Designing a nanobody against a mycobacterial DUF4440 protein

The target was a DUF4440 domain-containing protein from Mycobacteroides, possibly a single domain of it. Its binding site combined a helix, a strand and neighbouring loops, with acidic side chains set among hydrophobic ones.

Target sequence: MTTSEYRPATTAEGHPAAWASAFNTLDPDNTDKFNSEDTIFIPEPGYVLKGPGPLRAAMQEFMNLGLPIQERIRHVYESNGIALVIVDWKVEGEANGEYVSLSGTGADVIQRGSDGRWRYLIDNPFGTA

Starting nanobody: QVQLVESGGGLVQAGGSLRLSCAASGLDISYRPTGWFRQAPGKEREFVAAINLSGDTKYADSVKGRFTISRDNSKNTQYLQMNSLKPEDTAVYYCAASLGYDFDRRAEYAYWGQGTQVTVSS

Backbone model:
């Protein structure tokens, strides 16, 4: 895979599918492209991770399961280059001989960059919890 | 490669204490909930204790007040202090790490250790 693949979407509505395609490569180099220097990740309600190192490390740990993510968009609300995304997601299956079932409804904020591409500002996968 | 390695199990008299340790490598325990489960012969694996990123803890009713979970993030290690042990606590104890937020739910635990035996004699 090259750095020109798995690019962030040019529409807010396209962001979830583009990100999921990047996640499903199981290579955090691809999902890193969907973050900016300002991105925060919320791995549990009320807890904030910042910085490309912690964000990449957290994503790698999900990817180490070897399981794909499935998403269903509920809503995308866009105003002035910012969008609120409400999305149901699931990662489920057998990993290392154990059944694993992770799911949530995200309440994410994405932002259009100067290149016209949408990246996370707030990656909040358990946002309705 | 993620590894969770338990230590500190063994044989102890009823009323005694043990401290279990779980050293992690290949993941950073400061980014996720971690916990302990146990399995007695012929029974299903059951939740014992867990701690989340914010330091909130949950305990099974059967161990509440006797067991204490803690972490040392600088050593990437979690602990289970087990006091006032009973024969009913006899089990293999498993260290585990969750990728979810509901940190007493078994199905959200993605990474598991090999287990350490705790045997409490009467």
């Amino acid at each position: 895979m090259t750095t020109s693949e798995y690019r962030p979407a040019t529409t807010a509505e396209g962001h979830p599918a583009a990100w999921a395609s990047a996640f499903n490569t199981l290579d955090p180099d691809n999902t890193d492209k969907f973050n900016s220097e300002d991105t925060i990740f919320i791995p549990e309600p009320g807890y904030v991770l910042k910085g490309p190192g912690p964000l990449r490390a957290a994503m790698q740990e999900f990817m180490n399961l070897g399981l794909p993510i499935q998403e269903r968009i509920r809503h995308v609300y866009e105003s002035n280059g910012i969008a609120l995304v409400i999305v149901d997601w699931k990662v489920e299956g057998e990993a290392n001989g154990e059944y694993v079932s992770l799911s949530g409804t995200g309440a994410d904020v994405i932002q259009r960059g100067s290149d016209g591409r949408w990246r996370y500002l707030i990656d909040n996968p358990f946002g309705t919890a | 490669q993620v590894q969770l390695v338990e230590s500190g199990g063994g044989l102890v008299q009823a009323g005694g204490s043990l401290r279990l340790s779980c050293a992690a490598s290949g993941l950073d325990i400061s980014y996720r909930p971690t916990g302990w489960f146990r399995q007695a012969p012929g029974k299903e694996r059951e939740f014992v204790a867990a701690i989340n990123l914010s330091g909130d803890t949950k305990y099974a009713d059967s161990v509440k007040g006797r067991f204490t979970i803690s972490r040392d993030n600088s050593k990437n290690t979690q602990y289970l202090q087990m006091n006032s042990l009973k024969p009913e606590d006899t089990a293999v104890y498993y260290c585990a790490a969750s990728l979810g937020y509901d940190f007493d739910r078994r199905a959200e635990y993605a990474y598991w250790g090999q287990g350490t035996q705790v045997t409490v004699s009467s």

The binder had 122 residues, including the binding loops CDR1, CDR2 and CDR3, and was numbered sequentially along the chain rather than by an antibody convention. All structures and effects on binding came from computer prediction, not from laboratory tests. Each candidate was made by mutating the best design so far, initially the starting nanobody, and was compared with it.

The first candidate was G100I, in CDR3. The binder's Gly100 had only grazed the target's Pro43, Leu102 and Phe126. With G100I, predicted binding came out far weaker, and the binder could not be placed reliably. Glycine has no side chain and permits unusual backbone angles, so a branched isoleucine may have crowded the target or distorted the loop.

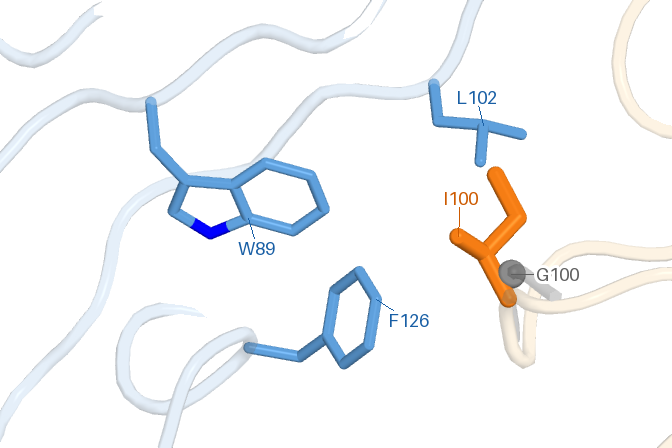
G100I near the target's Trp89, Leu102 and Phe126, with the old side chain gray, the new one orange and target residues blue. Dashes in these pictures mark polar contacts in a single prediction; only those that persist from model to model count as bonds in the text.

L27P+G100K changed the same glycine along with CDR1's Leu27, which rested against the target's Glu61. Its predicted affinity fell far behind, again without a dependable binding arrangement. Proline could have strained CDR1, while lysine would have brought bulk and charge near hydrophobic target residues. The effects could not be separated, but both substitutions at position 100 were consistent with a shortage of room.

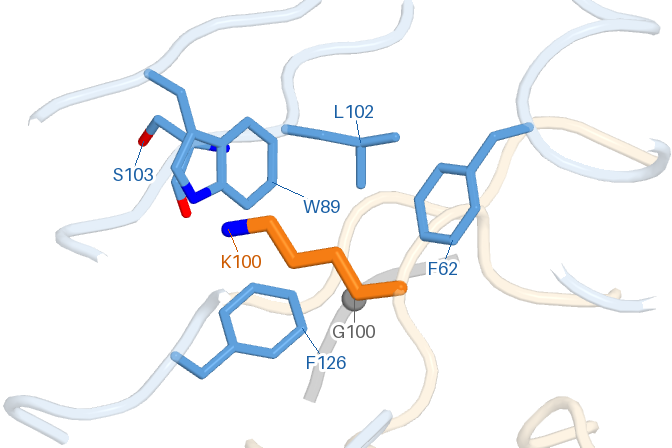
G100K, overlaid on the earlier design's pose, near the target's Phe62, Trp89, Leu102 and Phe126.

R32H replaced a CDR1 arginine that lay against the target's Glu61 and formed a salt bridge with it. The binder was now predicted to bind less readily. Histidine still touched Glu61 and hydrogen-bonded to it, but the salt bridge was gone, as was a backbone hydrogen bond from the binder's Ser54 to the target's Glu44. A shorter, mostly uncharged side chain was probably a poorer partner for glutamate.

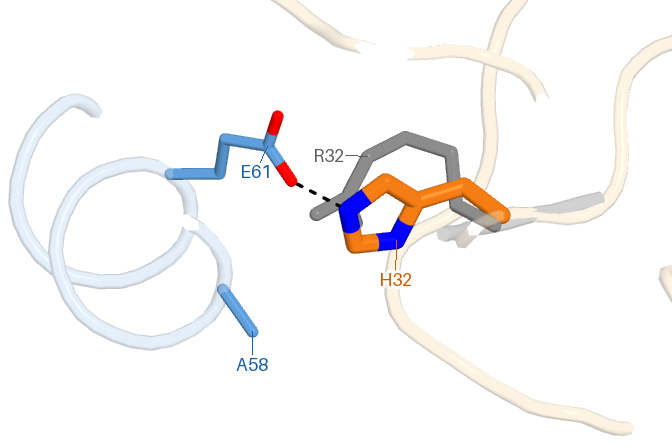
R32H beside the target's Ala58 and Glu61.

In G26E+Y111F, CDR1's Gly26 had brushed the target's Asn64, while CDR3's Tyr111 had touched the target's Leu65 and hydrogen-bonded to the backbone of Glu61. The pair was computed to be about neutral for affinity and was not kept. Glu26 remained peripheral. Phe111 lacked the hydrogen bond but lay against the target's Asn64, Leu65 and Asn96, and the binder's Tyr31 gained contact with the target's Ala58. The added packing may have offset the lost bond.

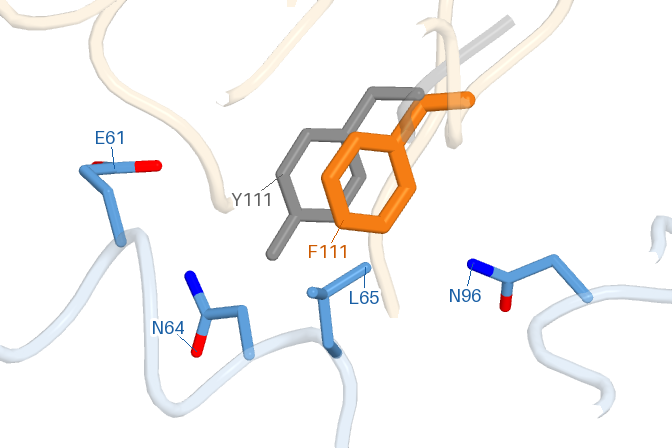
Y111F among the target's Glu61, Asn64, Leu65 and Asn96.

Y109E altered a CDR3 tyrosine that made only glancing contact with the target's Val100. The change badly hurt predicted binding and left the binder's position uncertain. So slight a contact did not explain this. The ring may have supported CDR3 itself, or an added negative charge may have suited the acidic target poorly.

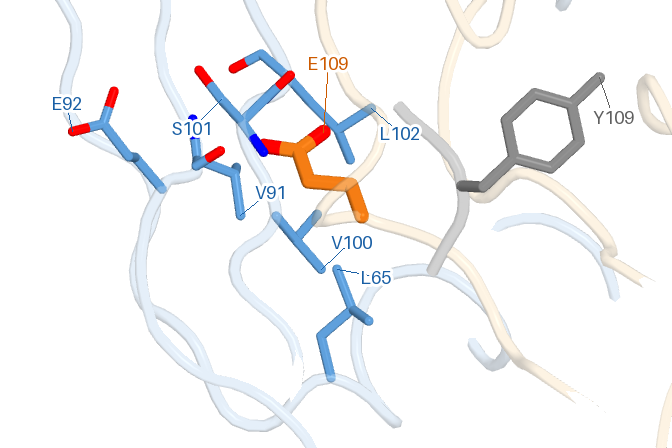
Y109E, overlaid on the earlier design's pose, near the target's Leu65, Glu92, Val100 and Leu102.

L27I+A110S changed the leucine beside the target's Glu61 and a CDR3 alanine nestled against the target's Leu65 and Val100. Modelled binding came out weaker. Ile27 preserved its contact, whereas Ser110 touched Val100 but no longer Leu65. A polar hydroxyl on this hydrophobic patch was a plausible cause, although the isoleucine could also have contributed.

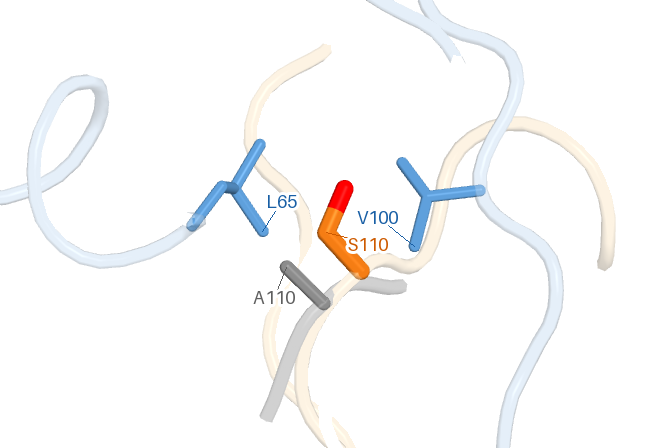
A110S beside the target's Leu65 and Val100.

Y31F+S54T involved CDR1's Tyr31, which lay across the target's Leu49, Pro54 and Ala57, and CDR2's Ser54, which hydrogen-bonded to the target's Glu44 through both backbone and side chain. Expected affinity dropped far behind, and no trustworthy complex emerged. Removing a hydroxyl and adding a methyl group looked conservative, and the contacts did not reveal which mattered.

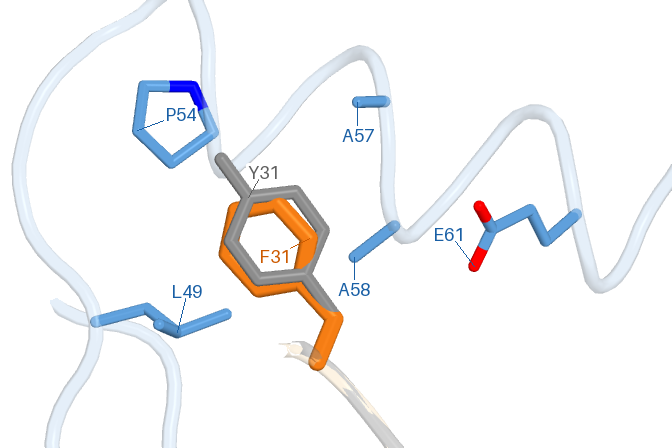
Y31F, overlaid on the earlier design's pose, near the target's Leu49, Pro54, Ala57 and Glu61.

Y31E changed that tyrosine alone, replacing the ring that covered the target's Leu49, Pro54 and Ala57. The binder was predicted to bind much less readily. The ring's contacts disappeared, and the new glutamate sat close to the target's Glu61. Lost hydrophobic packing and repulsion between like charges probably acted together.

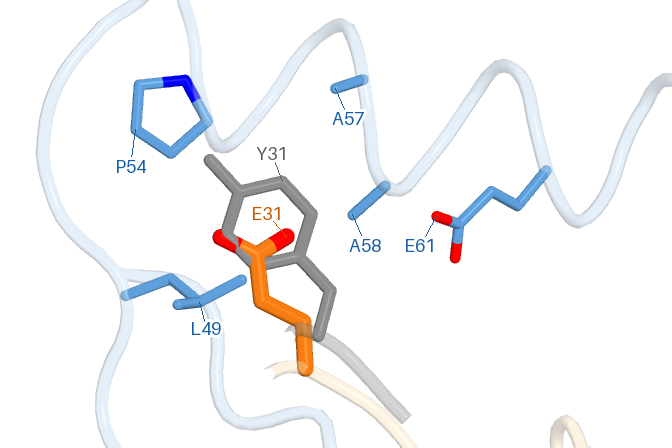
Y31E near the target's Leu49, Pro54, Ala57 and Glu61.

L53K+E108M changed CDR2's Leu53, which touched the target's Pro43, Glu44 and Tyr47 and made a backbone hydrogen bond to Glu44, and CDR3's Glu108, which leaned on the target's Leu102. The pair was predicted to reduce affinity sharply, with no settled placement of the binder. Lysine near an acid and methionine near a leucine both seemed chemically reasonable, so the cause remained unclear.

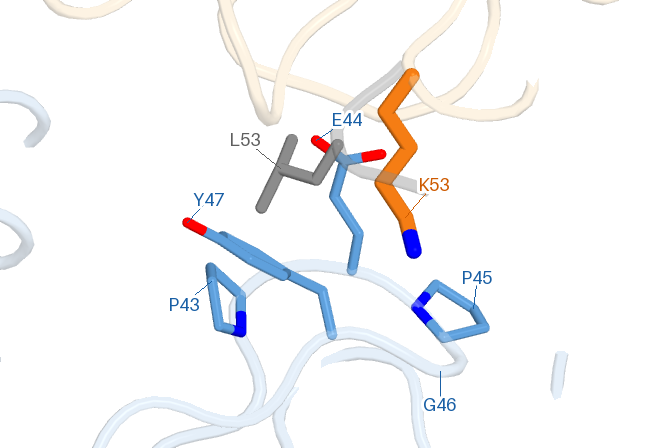
L53K beside the target's loop from Pro43 to Tyr47.

D102S replaced a CDR3 aspartate that had no lasting contact with the target. The change helped predicted binding, and this candidate became the best design so far. Ser102 made no persistent contact either, so direct interactions did not explain the gain. Shedding a negative charge may have eased the approach to an acidic surface, or serine may have suited the loop's shape.

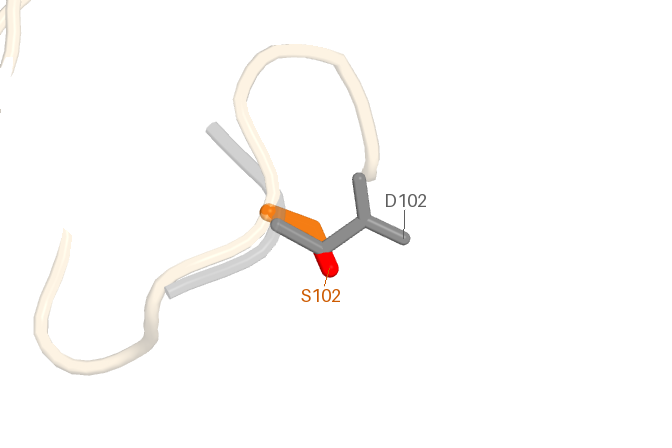
D102S, with no target residue close enough to be drawn.

A107S was made on this new background. CDR3's Ala107 had touched the target's Ser101 and shared a backbone-to-backbone hydrogen bond with it. Predicted binding came out about equal, and the mutation was not carried forward. Serine gave up the packing contact but retained the hydrogen bond, which probably explained the tolerance, since that bond did not involve the side chain.

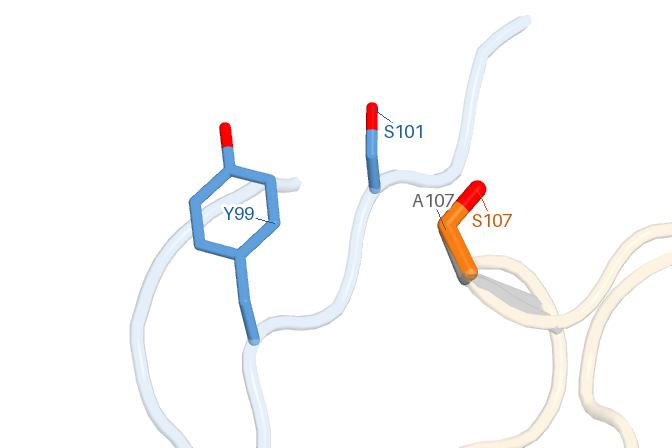
A107S beside the target's Tyr99 and Ser101.

S54M+E108D changed the serine bonded to the target's Glu44 and the glutamate against the target's Leu102. Computed affinity lagged far behind. Met54 lost its hydrogen bonds and touched the target's Tyr47 instead, while Asp108 still reached Leu102. The binder's Asn52 also lost a hydrogen bond to Glu44, and its Leu53 left the target's Pro43, although its Arg105 gained a bond to the target's Ser101 backbone. Methionine's bulk may have displaced CDR2, but neither mutation was tested alone.

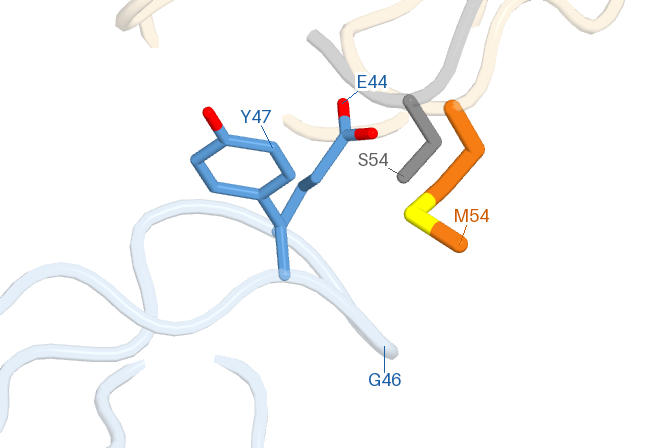
S54M beside the target's Glu44, Gly46 and Tyr47.

E108Q+Y109W altered adjacent CDR3 residues, the glutamate on the target's Leu102 and the tyrosine skimming the target's Val100. The binder was expected to bind far less readily, and its location became uncertain. The larger tryptophan or the lost charge might have unsettled this stretch of the loop, but the contacts offered no clear explanation.

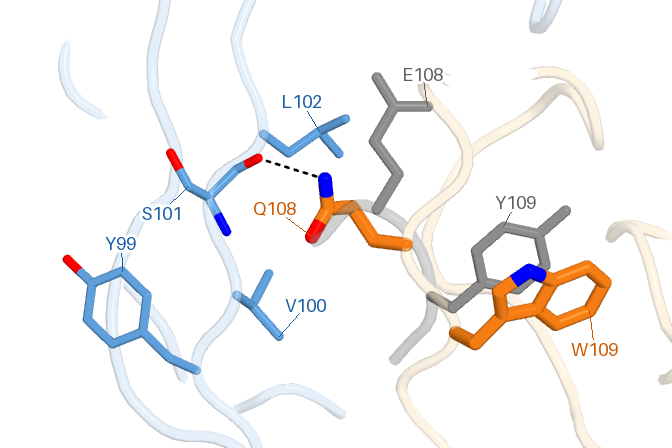
E108Q+Y109W along the target's strand from Tyr99 to Leu102.

A110N replaced the binder's alanine resting on the target's Val100. It was predicted to be strongly affinity-reducing. Asn110 hardly reached Val100, and the binder lost its Arg45 salt bridge to the target's Glu98, its Ala107 backbone bond to the target's Ser101 and its Glu108 contact with the target's Leu102. The binder's Gly26 did gain a backbone bond to the target's Asn64. A larger, polar side chain had apparently pried the binder off the strand, in keeping with the milder decline when serine was present.

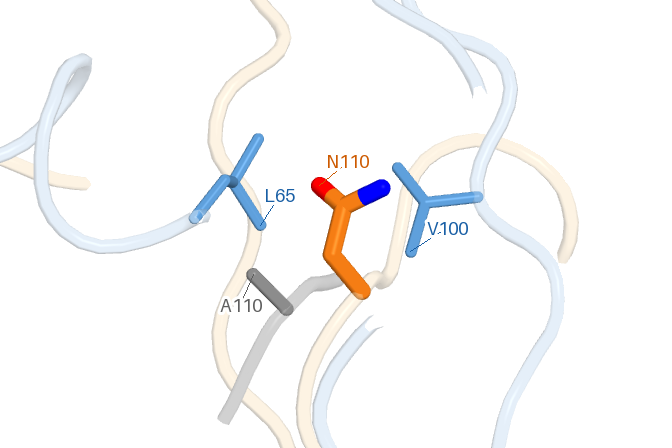
A110N beside the target's Leu65 and Val100.

R32V revisited the binder's arginine lying against the target's Glu61. The change greatly hurt modelled binding, and no reliable pose was found. Valine offered neither arginine's reach and charge nor histidine's hydrogen bonding, which may explain why it fared worse than both.

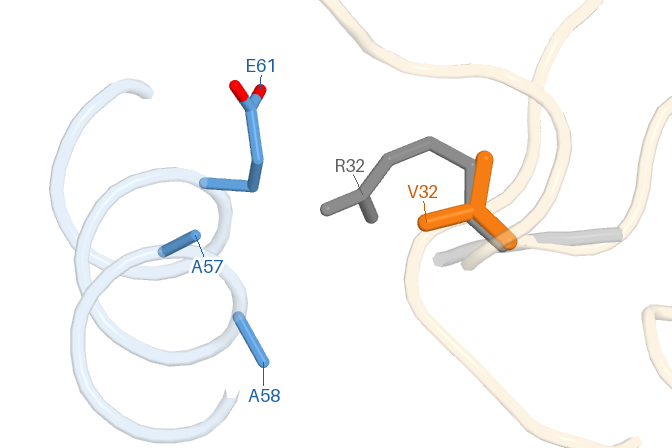
R32V, overlaid on the earlier design's pose, near the target's Ala57, Ala58 and Glu61.

S54G+Y101T changed the serine hydrogen-bonded to the target's Glu44 and a CDR3 tyrosine spread over the target's Glu44, Pro45, Phe126 and Ala129. Predicted binding came out stronger, and both mutations joined D102S in the best design so far. Gly54 made no regular contact, and Thr101 retained only Pro45 and Phe126. The binder's Asn52 lost its bond to Glu44, but its Arg32 formed a salt bridge there, and its Tyr31 moved from the target's Pro54 and Ala57 to Pro43 and Tyr47. The smaller residues may together have let the loops settle differently. Serine's hydrogen bonds were evidently dispensable in this setting.

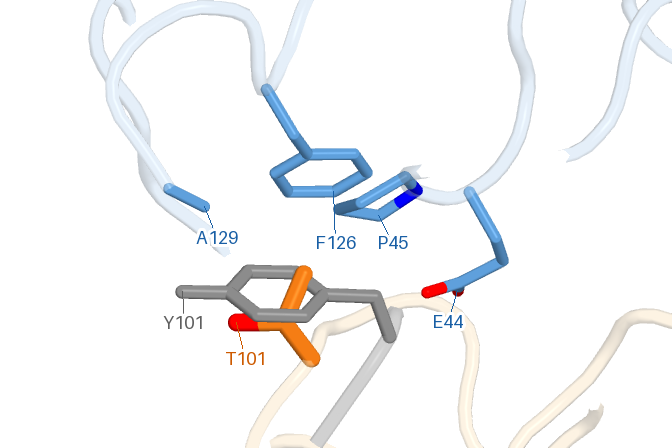
Y101T near the target's Glu44, Pro45, Phe126 and Ala129.

L53S+F103L changed the binder's Leu53, by then only loosely touching the target's loop from Glu44 to Tyr47, and CDR3's Phe103, which had no consistent target contact. Predicted affinity came out ahead, and both mutations were kept. Ser53 hydrogen-bonded to the target's Glu44 through backbone and side chain and lay against Tyr47, while Leu103 still made no stable contact. In CDR1, Asp28 gained a backbone bond to the target's Glu61, Ser30 bonded to the target's Tyr47, and Tyr31 reached the target's Ala58, although Arg32 lost its bridge to Glu44. Serine plausibly restored the anchoring once supplied by position 54, but an indirect contribution from F103L could not be excluded.

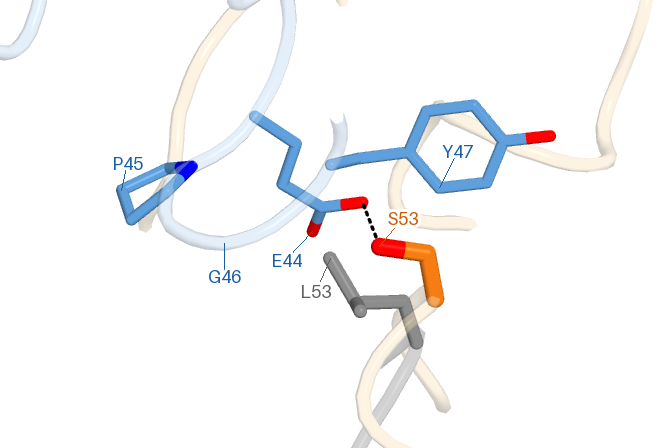
L53S beside the target's Glu44, Pro45, Gly46 and Tyr47.

The best design overall carried L53S+S54G+Y101T+D102S+F103L. It was predicted to bind far better than the starting nanobody, with a confidently modelled interface.

Final nanobody: QVQLVESGGGLVQAGGSLRLSCAASGLDISYRPTGWFRQAPGKEREFVAAINSGGDTKYADSVKGRFTISRDNSKNTQYLQMNSLKPEDTAVYYCAASLGTSLDRRAEYAYWGQGTQVTVSS

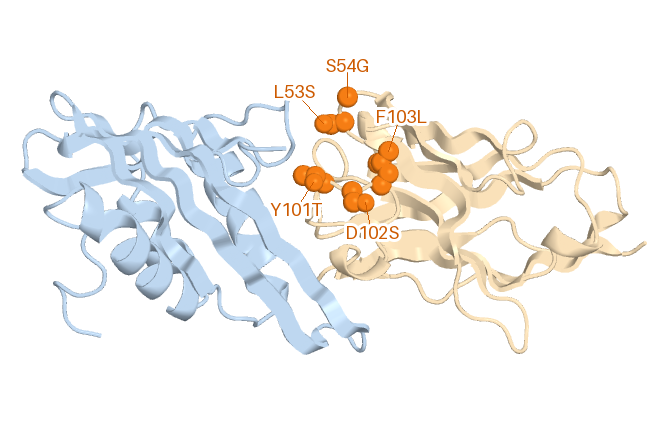
The final complex, with the target pale blue, the binder pale orange and side chains that differ from the start shown as orange spheres.

The predictions favored a binder that met the target's acids with positive charge or hydrogen-bond donors. Glu61 was held by the binder's Arg32, Tyr31, and Asp28 backbone, Glu44 by its Ser53, and Glu98 by its framework Arg45. The target's hydrophobic patches were covered by the binder's Tyr31 at Pro43, Tyr47 and Leu49, its Leu99 at Phe62, Leu65 and Leu102, and its Ala110 at Leu65 and Val100. Leu99 and Arg45 were never varied, so their importance rested on contacts alone.

The predictions also favored small residues in the binder: glycine at 100, alanine at 110, serine at 102, and glycine at 54 paired with threonine at 101. Position 107 accepted alanine or serine with its backbone bond intact. They argued against acids at 31 or 109, shortening Arg32, and adding bulk at 100 or 110. Glu108 also seemed best left in place, although it was only ever changed alongside another residue.